Biochemist: The target is ATP-cone domain-containing protein, from an Oscillospiraceae bacterium, and the binder is an antibody Fv with a heavy chain (HC) and a light chain (LC).
Target sequence: MRIIKRSGQNEKFSLNKLRLSVTYASDRSGKPLNKGDLDVVVSEIMQIIGNRDSIKSVHIKMITAGVLYVLGFREISKQYSDFKV
Starting HC and LC: VH: DVQLQESGPSLVKPSQTLSLTCSVTGDSRTSYAWSWIRKFPGNRLEYMGYVTSSGSTFYNPSLKSRISITRDTSKNQYYLDLNSVTTEDTATYYCANGSLNYWGQGTLVTVSA VL: DIVLTQSPATLSVTPGNSVSLSCRASQSVDFALHWYQQKSHESPRLLIKFAGFSVSGIPSRFSGSGSGTDFTLSINSVETEDFGMYFCQQTHDKSYTFGGGTKLEIK

The two are predicted to dock like this:
Amino acid sequence: MRIIKRSGQNEKFSLNKLRLSVTYASDRSGKPLNKGDLDVVVSEIMQIIGNRDSIKSVHIKMITAGVLYVLGFREISKQYSDFKV
Amino acid sequence: DVQLQESGPSLVKPSQTLSLTCSVTGDSRTSYAWSWIRKFPGNRLEYMGYVTSSGSTFYNPSLKSRISITRDTSKNQYYLDLNSVTTEDTATYYCANGSLNYWGQGTLVTVSA
Amino acid sequence: DIVLTQSPATLSVTPGNSVSLSCRASQSVDFALHWYQQKSHESPRLLIKFAGFSVSGIPSRFSGSGSGTDFTLSINSVETEDFGMYFCQQTHDKSYTFGGGTKLEIK
Repeated sequence: MRIIKRSGQNEKFSLNKLRLSVTYASDRSGKPLNKGDLDVVVSEIMQIIGNRDSIKSVHIKMITAGVLYVLGFREISKQYSDFKV
Repeated sequence: DVQLQESGPSLVKPSQTLSLTCSVTGDSRTSYAWSWIRKFPGNRLEYMGYVTSSGSTFYNPSLKSRISITRDTSKNQYYLDLNSVTTEDTATYYCANGSLNYWGQGTLVTVSA
Repeated sequence: DIVLTQSPATLSVTPGNSVSLSCRASQSVDFALHWYQQKSHESPRLLIKFAGFSVSGIPSRFSGSGSGTDFTLSINSVETEDFGMYFCQQTHDKSYTFGGGTKLEIK
């Protein structure tokens, strides 16, 4: 799967990069996710994304922030959203 | 793919507890949150709450004093208990995953004297 | 609670024509707005997450747009299998409110 950046550039999707971006926001929140909750968050994101050839980076960001919010990790969702500001 | 099936009584008397089971089958190797949703007569939907595999819960504030959602991970089953029901709790009850992209078929529960 | 108002309540359309369904929130929900379809005797089906993201397996004729308080579900070239109820849902606050629905029916 390819990620389409705002610049128009492509990069290969990496599950590890997704996990690291969530972990970074989690660590900034003061109440870090444990591995079990991180696995749930990542699993829910991947269920929404499904199988597709490409996805825009803005959509991955919106989905990740939204999943964190819905699952009750609201400070982590805020930290994740603020990361690119 | 994941399959969900609701089970429990179709008729409950007022003031009793409504108890339902969601049985999950298929590929469940990934961890999920498991949700309950209900549809009232007249097509109004209400999100009730969820439980995660780790036991964390979230309840709709409108139900928080009456609702309990629990799990038995060894049976891959998830339970809804709604206390002190009235006729206004008559609805079709659905279980679903946290993303709401897998739903059970629904079970109609009627609350009547 | 955040109230979601869907309009119209009923929308009659001839297959092949395009339609738009409206969902308006009583206060901003940012992008935390989702769309579901429910046909008679079926469970709800997730179509759109987070305002504009079509989930896997949803026909390309379905699309979503909007942010904040005003959201639209568009169906290009309606097919006979598209008739049924359409609901929006917000997850911005902890009530996770659904809209009252729009019935899409054959003209």
Residues are numbered sequentially along each chain. Structures and binding outcomes alike are computed here; none is measured. The first round pairs HC S31N, in CDR-H1, with LC T91I, in CDR-L3. What happens?

Structural biologist: The pair ranks worse than the starting design, which stays the incumbent. In the start, HC S31 sits against target V40 and its backbone hydrogen-bonds to target S43, while LC T91 rests on target V70. With both replacements, the model no longer places either residue with confidence. N is larger than S, and I is bulkier and less polar than T, so a poorer fit is a reasonable inference, but the round can't say which replacement matters more.

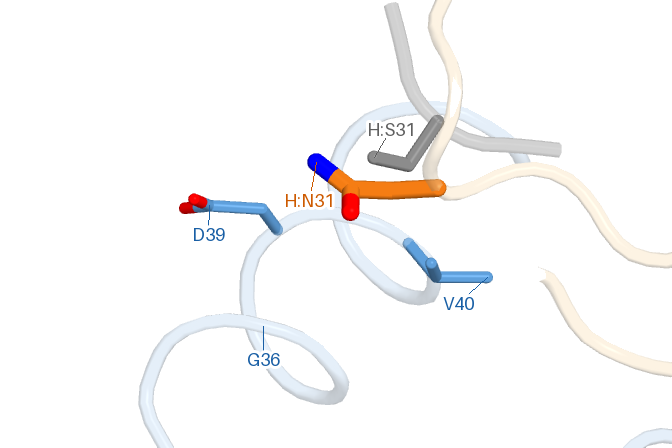
HC S31N, with the old side chain in gray, the new one in orange and target residues G36, D39 and V40 in blue. These views use one predicted model apiece and draw its polar contacts as dashes; only those that persist from model to model count as bonds in the text.

Biochemist: Next come two light-chain replacements, D30Q in CDR-L1 and G52M in CDR-L2. Neither original residue has a lasting contact with the target. Does the pair matter?

Structural biologist: The modelled interface improves, and this pair becomes the incumbent. LC M52 now lies against target H59, where G52 had no side chain to offer. LC Q30 still makes no lasting contact, though nearby LC F50 gains target V67. Two hydrogen bonds on the heavy-chain side disappear, from the backbone of HC S31 to target S43 and from HC S54 to target D37. The new contact from M52 is the likeliest benefit, but D30Q came with it, so the credit stays shared.

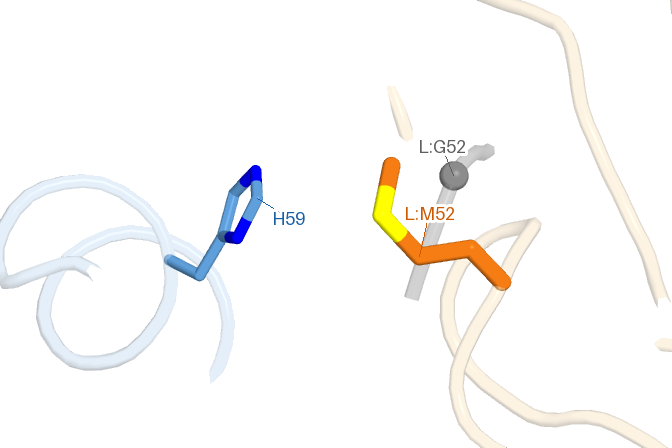
LC G52M beside target H59.

Biochemist: Now a single replacement in CDR-H1, HC Y32I. In the incumbent, Y32 touches target V40. What does an aliphatic side chain do there?

Structural biologist: It is predicted to strengthen binding, and it is carried forward. HC I32 keeps target V40 and adds D37, L71 and F73. Three of those four neighbors are hydrophobic, so a compact, greasy side chain plausibly suits the spot better than a large aromatic one with a polar hydroxyl.

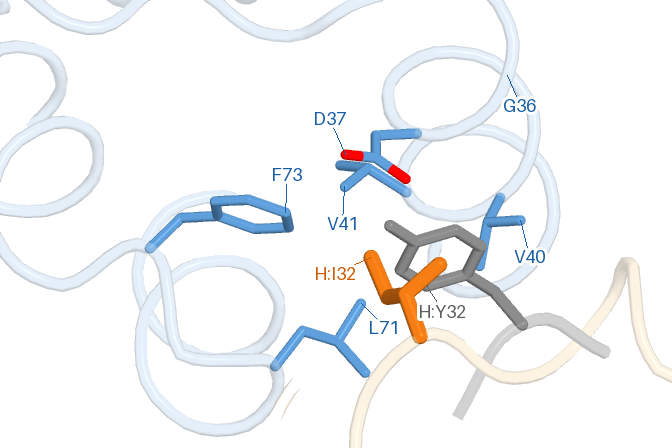
HC Y32I with target residues G36, D37, V40, V41, L71 and F73.

Biochemist: The following round stays on the heavy chain, with R29H in CDR-H1 and S99D in CDR-H3. R29 only grazes target V40, whereas S99 hydrogen-bonds to target E44. How does the pair fare?

Structural biologist: It ranks worse, so the incumbent keeps both R29 and S99. HC H29 grazes target V40 just as R29 did. At position 99 the hydrogen bond gives way to two negative charges close together, D99 on the binder and E44 on the target. That repulsion is the probable cause, although S99D was not modelled without R29H.

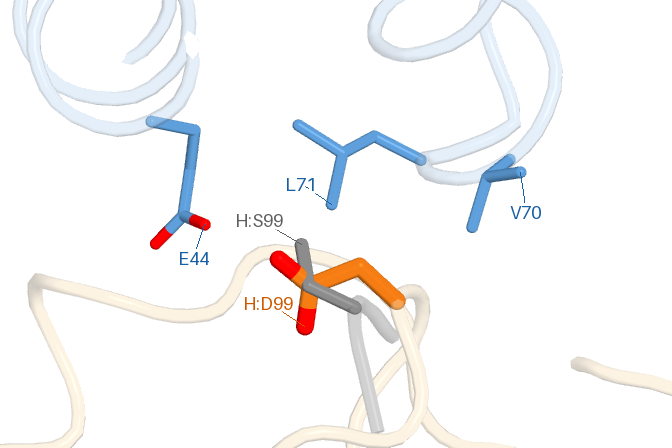
HC S99D with target residues E44, V70 and L71.

Biochemist: What about the neighboring position in CDR-H3, with HC G98Q? The glycine has only slight contact with target V70 and L71.

Structural biologist: The prediction is level with the incumbent, which stays in place. HC Q98 does rest more fully on target L71. Q is polar and L71 is not, which may be why the extra contact brings no visible gain.

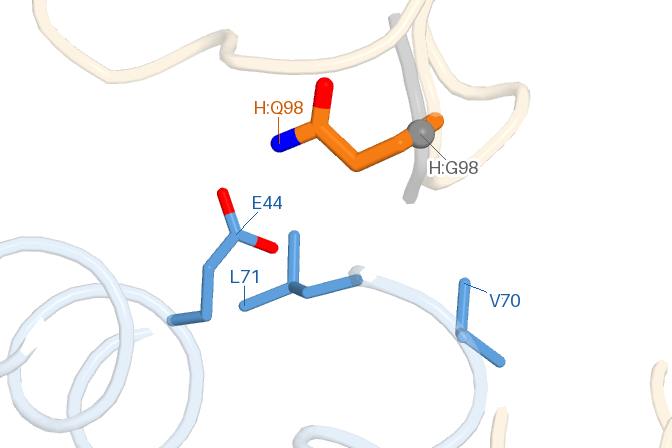
HC G98Q with target residues E44, V70 and L71.

Biochemist: Back to the light chain for F31I in CDR-L1 together with V55M in CDR-L2. F31 lies on target H59 and M62; V55 has no lasting contact. What changes?

Structural biologist: The predicted improvement is large, and both replacements are carried forward. The contacts themselves hardly move: LC I31 covers the same target pair, H59 and M62, and LC M55 just reaches target Q47. That is too little to account for a gain of this size. The smaller I31 may simply fit better, but nothing here separates it from V55M.

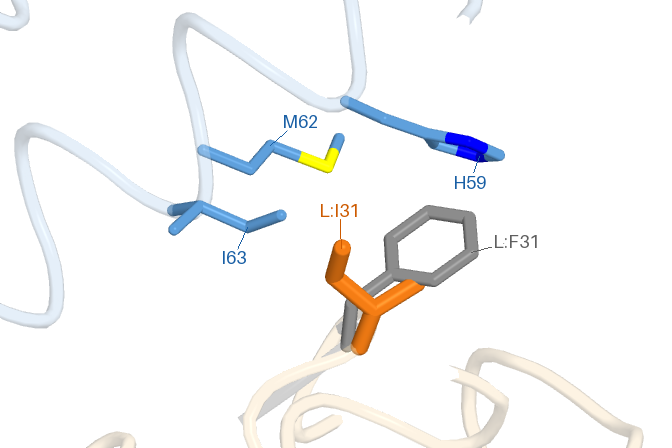
LC F31I with target residues H59, M62 and I63.

Biochemist: With I31 and M55 in the incumbent, the next pair is HC F58Y, in CDR-H2, and LC D93S, in CDR-L3. F58 leans on target R74, and D93 lightly meets target Y69. Is either side chain needed?

Structural biologist: Apparently not, since the pair ranks about the same and the incumbent stands. HC Y58 loses its contact with target R74, while LC S93 meets target Y69 as lightly as D93 did. The predicted binding seems to depend little on F58 touching R74.

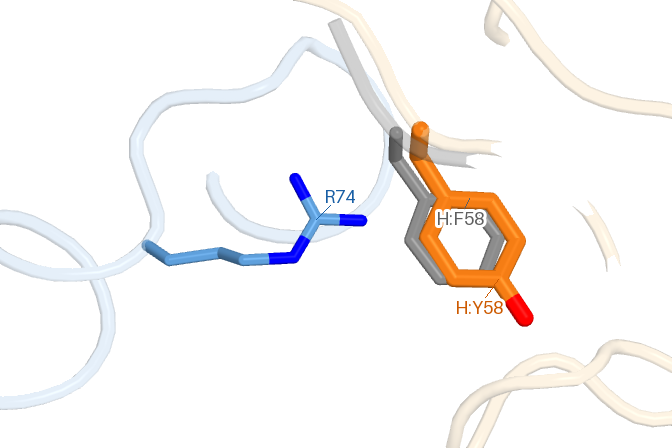
HC F58Y with target residue R74.

Biochemist: HC R29 comes up again, this time alone and as R29K. The positive charge is kept. Does the shorter change of side chain show?

Structural biologist: No clear difference appears, and R29 remains in the incumbent. HC K29 grazes target V40 as R29 does. HC Y50, in CDR-H2, loses its packing against target R74, yet the prediction holds. With charge conserved and so little contact at stake, a neutral result is unsurprising.

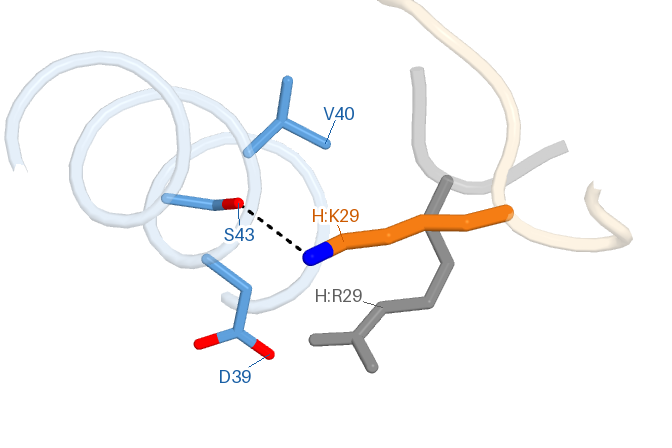
HC R29K with target residues D39, V40 and S43.

Biochemist: Two neighbors in CDR-L3 change together next, LC H92Q and LC D93S. Both originals touch target Y69 only lightly. What do the predictions say?

Structural biologist: They rank this pair alongside the incumbent, which is kept. LC Q92 and S93 have the same light contact with target Y69. Elsewhere, HC Y50 no longer packs against target R74 and LC Y96 loses its hydrogen bond to that residue. Those losses carry no visible penalty, so the contacts around R74 look individually dispensable.

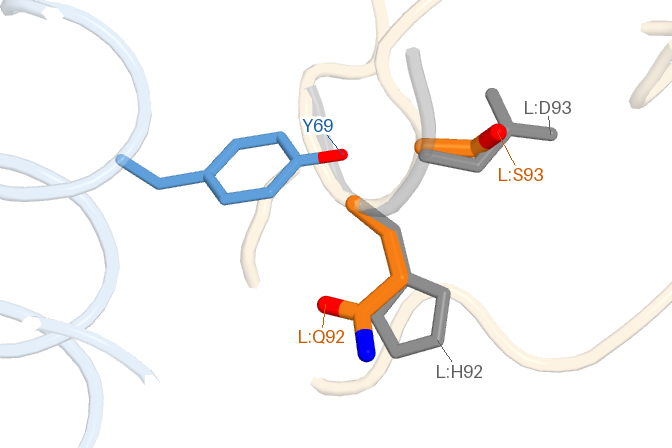
LC H92Q and LC D93S with target residue Y69.

Biochemist: Staying in CDR-L3, the next round joins LC T91S to LC K94L. T91 rests on target V70. K94 lies along target R74, with two positive charges near each other, and its backbone hydrogen-bonds to target Y69. Does removing that charge help?

Structural biologist: Not detectably; the modelled interface neither improves nor deteriorates, and the incumbent stays. LC L94 keeps the backbone hydrogen bond, still covers target R74 and adds packing on target Y69. In return, LC S91 has a looser hold on target V70, HC Y50 loses both its contacts with R74, and LC I31 loses target H59. Gains and losses may cancel, though the two replacements can't be judged separately.

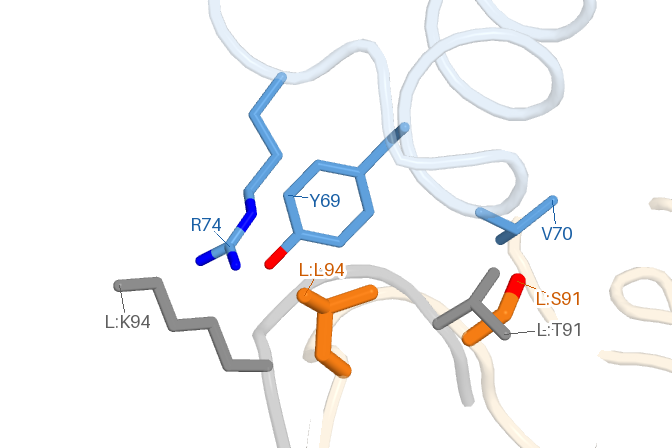
LC K94L and LC T91S with target residues Y69, V70 and R74.

Biochemist: HC position 32 returns, now as I32V, along with LC D93K. I32 is the residue gained earlier, touching target D37, V40, L71 and F73. Is a slightly smaller side chain enough?

Structural biologist: It seems to be, as the pair ranks about equal to the incumbent, which keeps I32. HC V32 touches all four of the same target residues. LC K93 still only brushes target Y69, despite its reversed charge. V and I are both compact and hydrophobic, which fits the unchanged prediction.

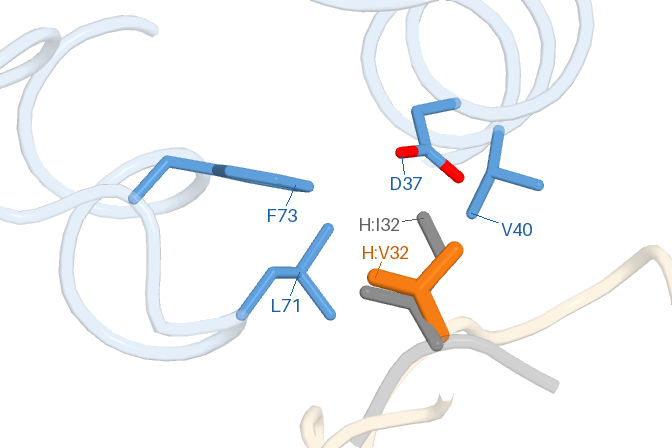
HC I32V with target residues D37, V40, L71 and F73.

Biochemist: LC D93S has appeared twice in company. What does it do alone?

Structural biologist: By itself it leaves the prediction essentially unchanged, and D93 stays. LC S93 has the same slight contact with target Y69. Losing a negative charge makes no visible difference, presumably because this side chain contributes so little to the interface.

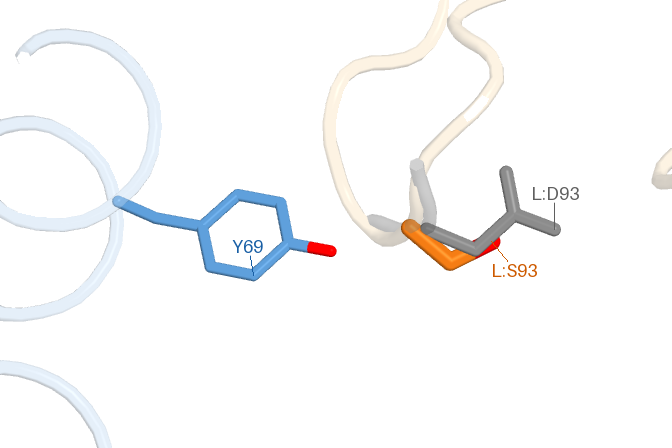
LC D93S with target residue Y69.

Biochemist: Then a larger aromatic in CDR-L2, LC F53W. F53 sits among target I48, R52, I55, H59 and I63. Is there room for more?

Structural biologist: The replacement is predicted to weaken binding, so F53 stays in the incumbent. LC W53 keeps every one of those contacts and adds target I49, so the contact list doesn't explain the drop. One possibility is that the bulkier ring fits a crowded site less comfortably.

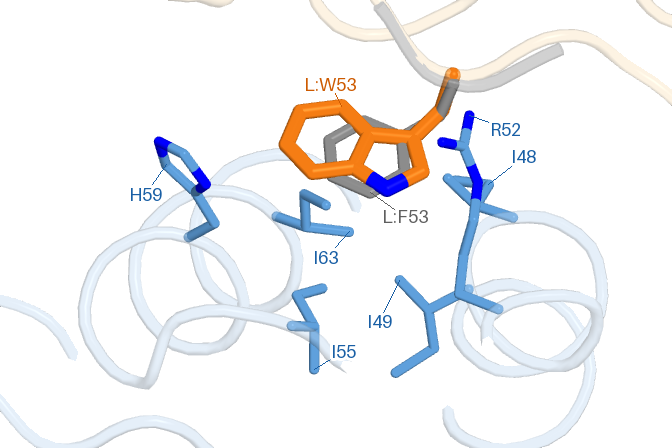
LC F53W with target residues I48, I49, R52, I55, H59 and I63.

Biochemist: Next, LC I31H in CDR-L1 and LC F50I in CDR-L2 change together. I31 covers target H59 and M62; F50 covers target I48, I63 and G66. How much rests on them?

Structural biologist: A great deal, it appears: the pair ranks far worse, and the incumbent is unchanged. LC H31 has no lasting contact with the target, and LC I50 keeps only G66. The whole pose shifts. LC M52 and F53 pick up target M62, but HC I32 loses D37, HC A33 loses L71 and HC Y50 loses its hydrogen bond to R74. A polar side chain at 31 and a smaller one at 50 plausibly both strip hydrophobic cover, in shares this round can't divide.

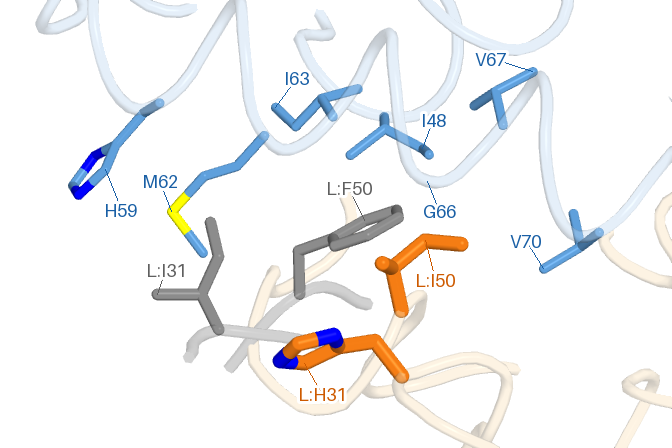
LC F50I and LC I31H with target residues I48, H59, M62, I63, G66, V67 and V70.

Biochemist: And HC T52Y, in CDR-H2? T52 has only slight contact with target L71 and G72.

Structural biologist: It ranks about the same, so T52 is retained. HC Y52 looks busy: its side chain hydrogen-bonds to the backbone of target V70 and to target R74, and it packs on L71 and G72. Meanwhile HC A33 loses L71, HC Y50 loses its packing on R74, and LC I31 loses H59. The new contacts may be paid for by the lost ones.

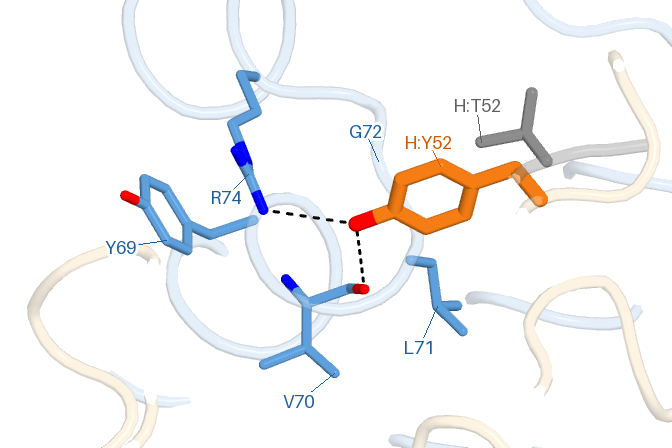
HC T52Y with target residues Y69, V70, L71, G72 and R74.

Biochemist: That was the last round. Which design finishes as the overall best, and what does this target want?

Structural biologist: The best is the design carrying HC Y32I with LC D30Q, F31I, G52M and V55M, predicted to bind far better than the start.
Final HC and LC: VH: DVQLQESGPSLVKPSQTLSLTCSVTGDSRTSIAWSWIRKFPGNRLEYMGYVTSSGSTFYNPSLKSRISITRDTSKNQYYLDLNSVTTEDTATYYCANGSLNYWGQGTLVTVSA VL: DIVLTQSPATLSVTPGNSVSLSCRASQSVQIALHWYQQKSHESPRLLIKFAMFSMSGIPSRFSGSGSGTDFTLSINSVETEDFGMYFCQQTHDKSYTFGGGTKLEIK

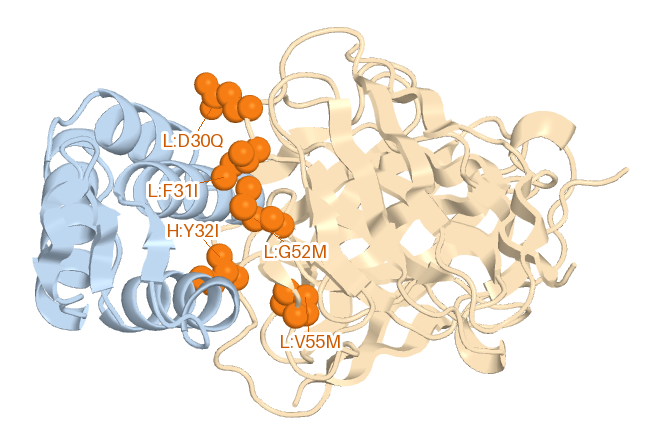
The whole final complex, with the target in pale blue, the binder in pale orange and the side chains that differ from the start as orange spheres.

Structural biologist: The predictions favor a hydrophobic core with modest polar contacts around it. At HC 32, a compact aliphatic side chain suits target D37, V40, L71 and F73; I and V rank alike, and I ranks above Y. On the light chain, F50 and F53 cover target I48, I63 and their neighbors. F53 is best left as F, since W ranks worse. I31 belongs against target H59 and M62, and M52 adds cover on H59, though both arrived with partners. Changing I31 to H and F50 to I together is the costliest step, so polarity at 31 and lost bulk at 50 are both suspect.

Near target E44, a small polar residue such as HC S99 is favored, and an acid is best avoided, with the caveat that S99D came with R29H. HC S31 and LC T91 are safer left alone than changed together to N and I.

Biochemist: And where is there freedom?

Structural biologist: LC 93 accepts D or S, and K also appears tolerated. HC 29 accepts K for R, and HC 98 and 52 take larger side chains without predicted gain. Around target R74, contacts come and go with little effect, so adding more there is a poor substitute for keeping the hydrophobic core intact.